# Side-chain changes in a minibinder against an aminoglycoside phosphotransferase domain-containing protein

The starting design is a 64-residue minibinder modelled against an aminoglycoside phosphotransferase domain-containing protein from leotiomyceta.

Target sequence: MEMNFYDTSFFRSNSSSSQLPQLPSPASILQQYAHQGASVVKYAYLSLAVKFGDACYLRIEEAQTMRALRQVFVHGEVPVPEVFGWKRYGDQNFIYVSLIAGLTLREAWPLLDDKDKARICDDLSCINQSLRRLKQIPSHPFIGSVNGRTVQDRFFKLDYEKGPFSTIASFNDWLLAAATRQKPEAGVIITGPLREYLPDEGEIYFTHGDLTLGNIIISDVLGSWGIVGVVDWEQAGWYPEYWEYCKLLYGVEYSHEWRNDGWADTVINPFGQEWEVFAEYSSWRCP

Starting design: MSKLEKYLEEVKKRKKEISGNDSELKYKVLHPDDDDDDNIAHVFFWFENDDDIIALVVDLKDVN

Binder Ile53 and Ala55, at the start of the third strand and just before it, pair their backbones with target Arg133 and Lys135. Binder Lys28, Leu30 and Phe44 cover the target helix bearing Ala68, Gln71 and Val72, while binder His42 hydrogen-bonds to target Val146 and Asn147. The binder's helix reaches target Ile137, and its aspartate-rich loop lies by the target's N-terminus. All structures and binding outcomes here are computed, and none has been measured.

1. If F44V is tested, it should bind less well than the starting design. Phe44, on the binder's second strand, rests against target Ala68, Val72 and Leu134, whereas the variant cannot be placed reliably on the target. Valine is probably too short to cover this nonpolar patch in the same way. The change is dropped.

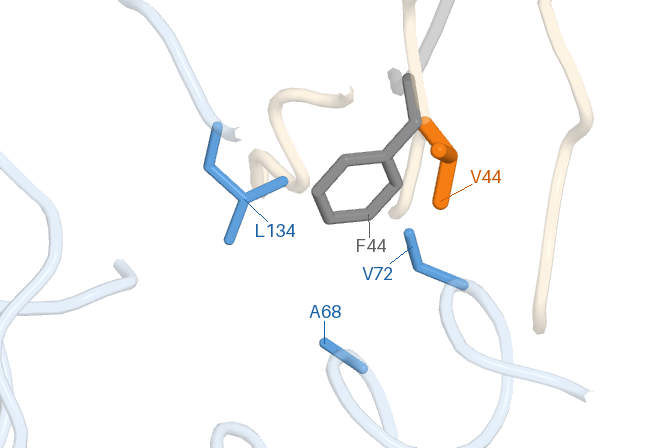
F44V laid onto the earlier pose, with the old side chain gray, the new one orange, and target Ala68, Val72 and Leu134 blue. These views use one predicted model apiece and draw its polar contacts as dashes; the text goes by what most predictions agree on, which may be fewer bonds.

2. A55E is flagged for a predicted loss of affinity. Binder Ala55 pairs with the backbone of target Lys135 and sets its methyl group against target Trp238. The variant has no dependable modelled position, but a long, charged side chain plausibly suits this aromatic neighbour poorly. The starting design stands.

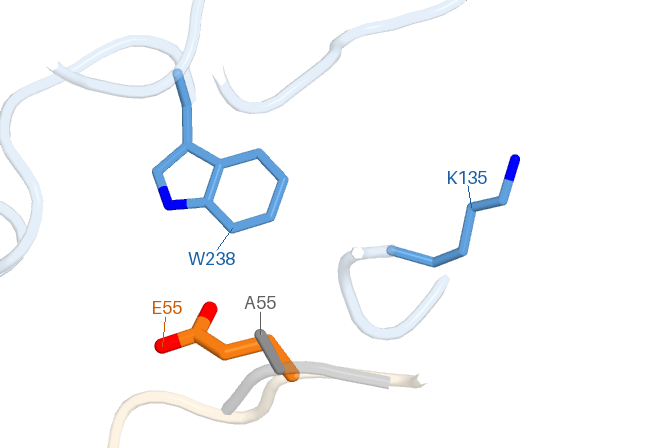
A55E with target Lys135 and Trp238.

3. For K15I, computed binding shows a large gain over the starting design. Neither side chain at this helix position keeps a steady hold on the target, although binder Asp33 now meets target Met3. The contacts do not explain so large an effect; isoleucine may help seat the binder's helix against its own strands. K15I is carried forward.

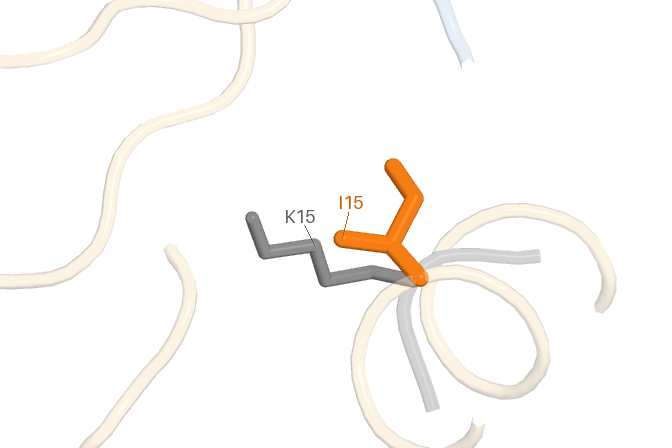
K15I, with no target residue close enough to be drawn.

4. If K28G/I54L is tested, it should fall far behind the best design so far. Glycine removes binder Lys28's slight contact with target Gln71. Leu54 lies against target Ile137 as Ile54 does, and binder Ile15 joins it there. Glycine and leucine both favor strands less than the residues they replace, so the sheet may suffer, but their effects cannot be separated. Neither is kept.

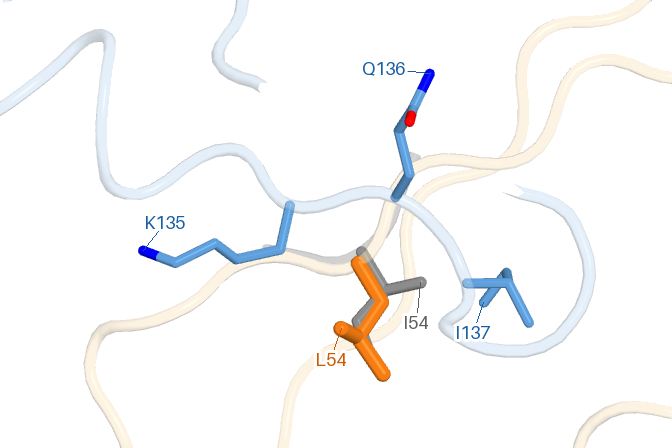
I54L with target Lys135, Gln136 and Ile137.

5. The prediction for D51W points to weaker binding. This binder loop position keeps its backbone hydrogen bond to target Arg133, and tryptophan also leans against that arginine. The added contact does not account for the loss, which may reflect a loop better served by a small, polar residue. Asp51 stays.

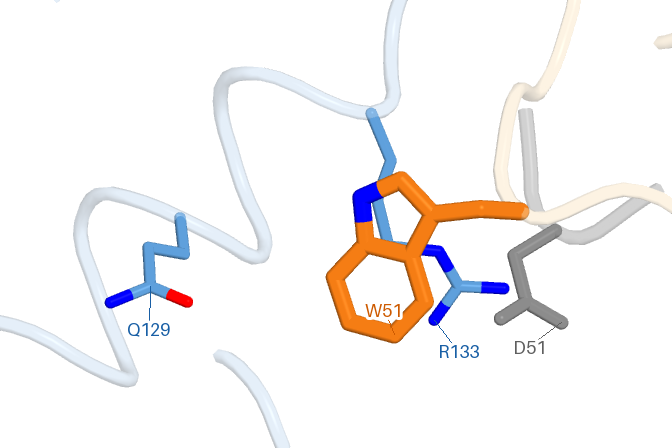
D51W with target Gln129 and Arg133.

6. Modelled binding for V57Y is on a par with the best design so far. On the binder's third strand, valine touches target Asn147, while tyrosine also reaches Phe142 and Gly148. Binder Arg14 and Asp38 gain hydrogen bonds to target His140 and Gln64 respectively, but binder Phe44 leaves target Leu134. These shifts may offset each other, and the change is not kept.

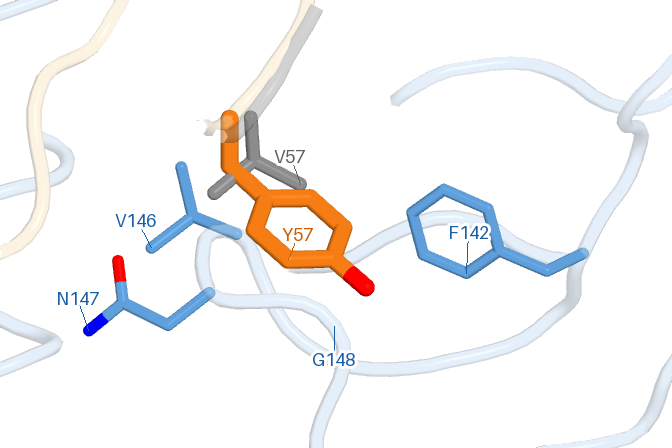
V57Y with target Phe142, Val146, Asn147 and Gly148.

7. R14E is expected to come out ahead of the best design so far. Arg14, on the binder's helix, has no lasting target contact, whereas glutamate hydrogen-bonds to target Ser139. A carboxylate is a good acceptor for a serine hydroxyl, and this bond probably ties the helix to the target loop. R14E is carried forward alongside K15I.

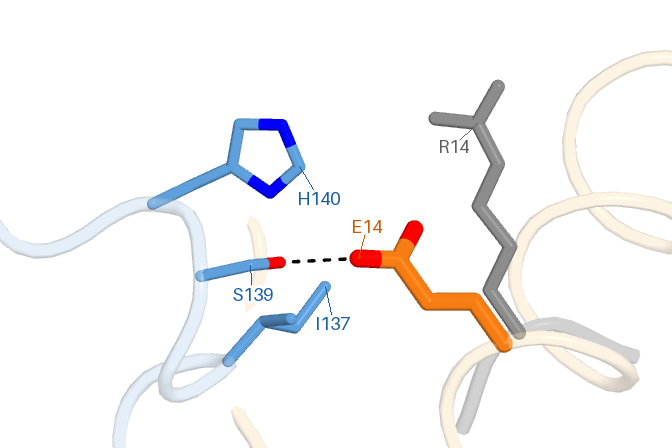
R14E with target Ile137, Ser139 and His140.

8. D34N is flagged as having little predicted effect on affinity. Binder Asp34 only grazes target Met3, and asparagine brushes Met1 and Met3 just as lightly. The charge at this loop position seems to matter little, and Asp34 is retained.

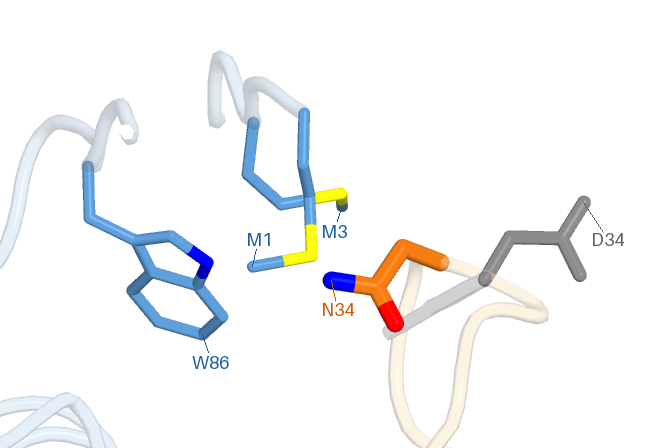
D34N with target Met1, Met3 and Trp86.

9. For D33L/L56F, computed binding roughly matches the best design so far. Binder Leu33 settles against target Met3, where aspartate only skims Met3 and Phe5, and binder Phe56 keeps leucine's contact with target Ile137. Binder Glu14 gains a hydrogen bond to target His140, while binder Val57 loses target Phe142. The extra nonpolar surface brings no apparent net benefit, and both changes are dropped.

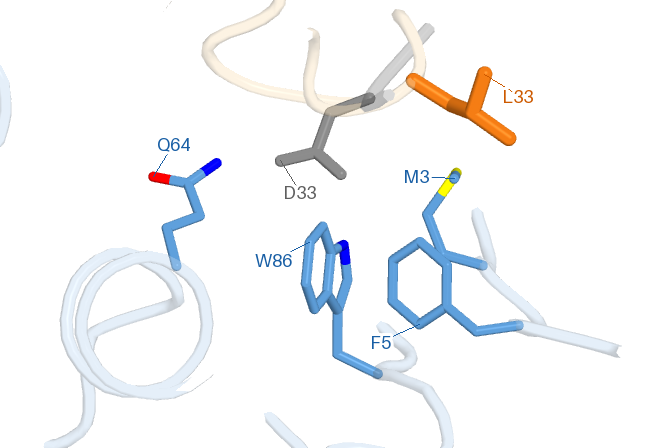
D33L with target Met3, Phe5, Gln64 and Trp86.

10. If D35F/A55K is tested, it should trail the best design so far. Binder position 35 trades a glancing contact with target Met1 for one with Trp86. Binder Lys55 preserves the contacts with target Lys135 and Trp238 and adds a hydrogen bond to the backbone of target Val146, but binder Val57 parts from target Phe142. Lysine may crowd the strand, although a poorly buried Phe35 could also be responsible. Neither change is kept.

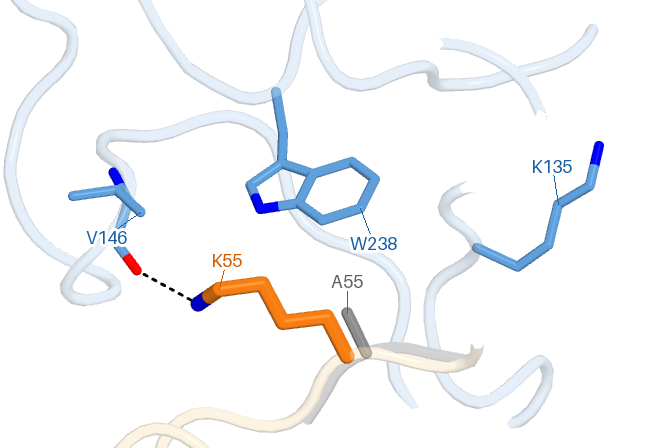
A55K with target Lys135, Val146 and Trp238.

11. A55E, now made on the R14E/K15I design, again signals a predicted affinity loss. Glutamate retains the backbone pairing with target Lys135 and the contact with Trp238, and binder Asp37 gains target Met1. No lost contact explains the result; the cost may lie in partly shielding a charge from water. Ala55 stays.

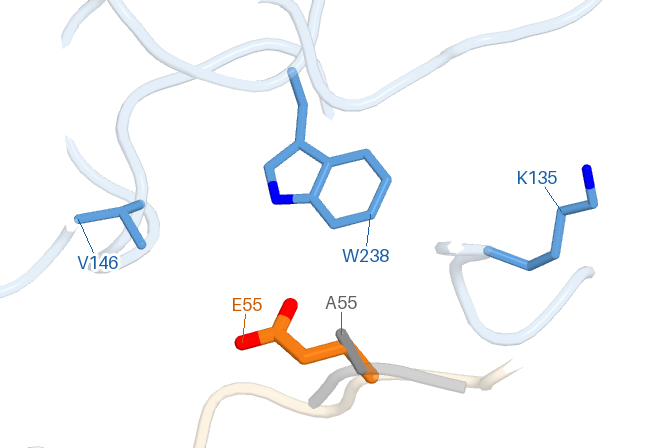
A55E with target Lys135, Val146 and Trp238.

12. Modelled binding for D33G/V57P improves on the best design so far. Binder Gly33 merely brushes target Met3, and Pro57 meets target Phe142 and Asn147 as valine does. Binder Leu30 gains target Arg67, and binder Phe44 gains target Ala68 while losing Leu134. Proline may stiffen the third strand, or glycine may relax the acidic loop, but neither is tried alone. Both are carried forward.

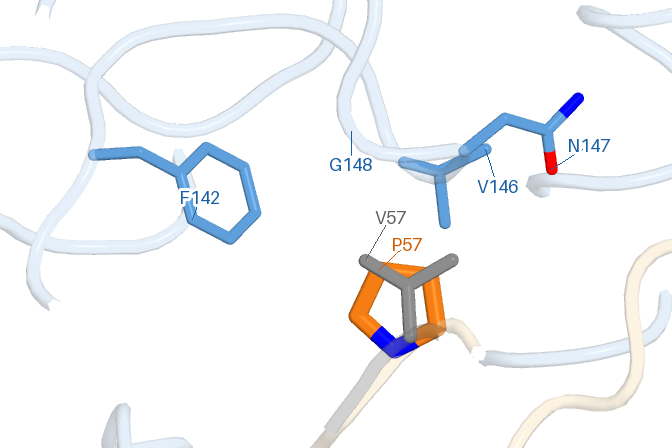
V57P with target Phe142, Val146, Asn147 and Gly148.

13. If F44V/A55E is tested, it should come out level with the best design so far. Binder Phe44 covers target Ala68 and Val72, whereas valine scarcely reaches Val72; Glu55 keeps alanine's contacts. Among other shifts, a hydrogen bond with target Gln71 passes from binder Lys28 to Leu30, and binder His42 leans on target Gln64 instead of Asn147. Each change alone is unfavorable in earlier designs, so this background may be more tolerant, though the contacts do not show why. The pair is not kept.

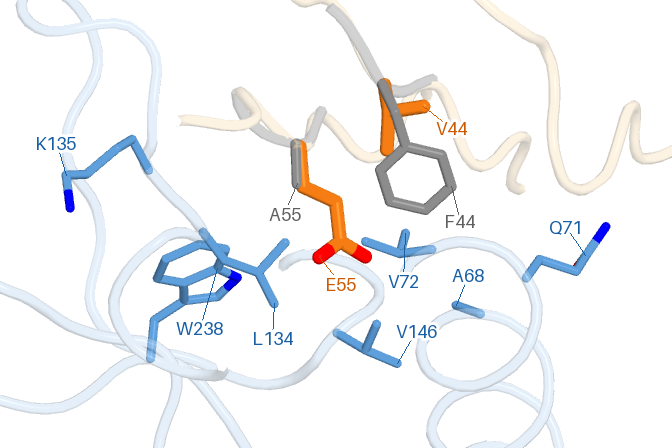
F44V/A55E with target Ala68, Gln71, Val72, Leu134, Lys135, Val146 and Trp238.

14. The prediction for I53E suggests no clear shift in affinity. Binder Ile53 rests on target Leu134, whereas glutamate lies against target Val72, and both pair with the backbone of target Arg133 and Lys135. Binder Ala55 takes over the Leu134 contact. The backbone probably matters more here than the side chain. Ile53 is retained.

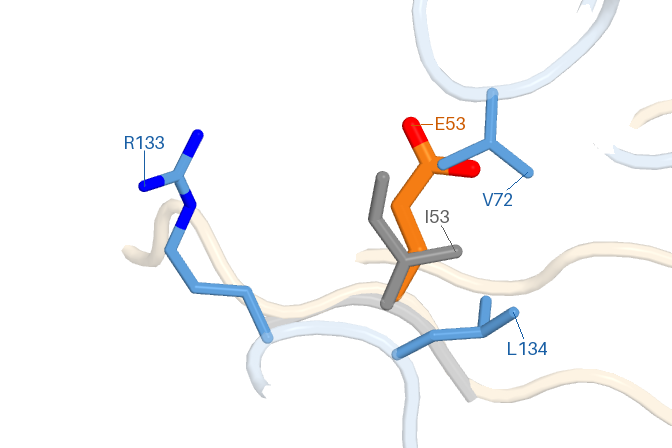
I53E with target Val72, Arg133 and Leu134.

15. For D38A, computed binding is about equal to that of the best design so far. Binder Asp38 hydrogen-bonds to target Gln64 and Arg149 and forms a salt bridge with the latter, while alanine only grazes target Gln64 and Asn147. These polar loop contacts may be worth little more than the contacts with water they replace. The change is not adopted.

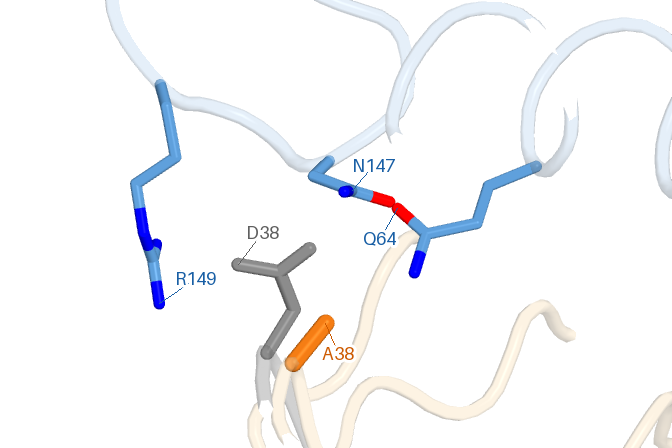
D38A with target Gln64, Asn147 and Arg149.

The best design overall is design 12, which carries R14E/K15I/D33G/V57P. It is predicted to bind far better than the starting design, and its interface is modelled with confidence.

Final design: MSKLEKYLEEVKKEIKEISGNDSELKYKVLHPGDDDDDNIAHVFFWFENDDDIIALPVDLKDVN

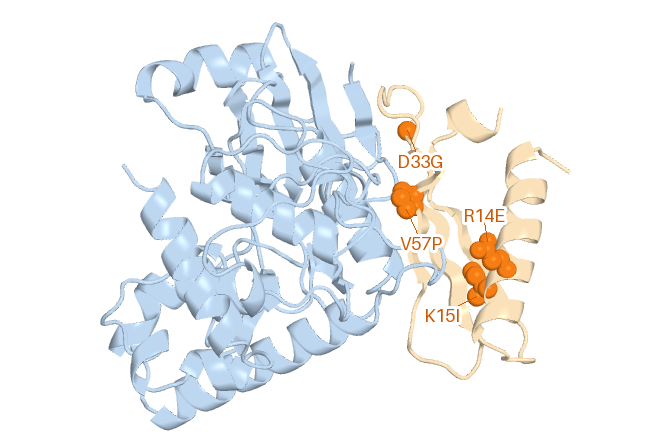
The final complex, with the target pale blue, the binder pale orange and the side chains that differ from the start as orange spheres.

The predictions favor a binder that pairs its backbone at positions 53 and 55 with target Arg133 and Lys135. Position 53 accepts isoleucine or glutamate. Alanine is the safer choice at 55, beside target Trp238, and phenylalanine at 44, over target Ala68 and Val72, although the final design tolerates F44V/A55E. Binder Leu30 on the target helix and His42 at target Asn147 also carry the interface, but neither is varied.

Along the target loop from Ile137 to Asn147, the favored binder offers isoleucine at 15, nonpolar side chains at 54 and 56, and glutamate at 14 for target Ser139. Proline at 57 is favored in combination with glycine at 33. The predictions argue against tryptophan at 51 and the K28G/I54L pair, and advise caution with long, charged residues at 55. Adding aromatic bulk at the positions tried brings no predicted gain, even where it adds contacts.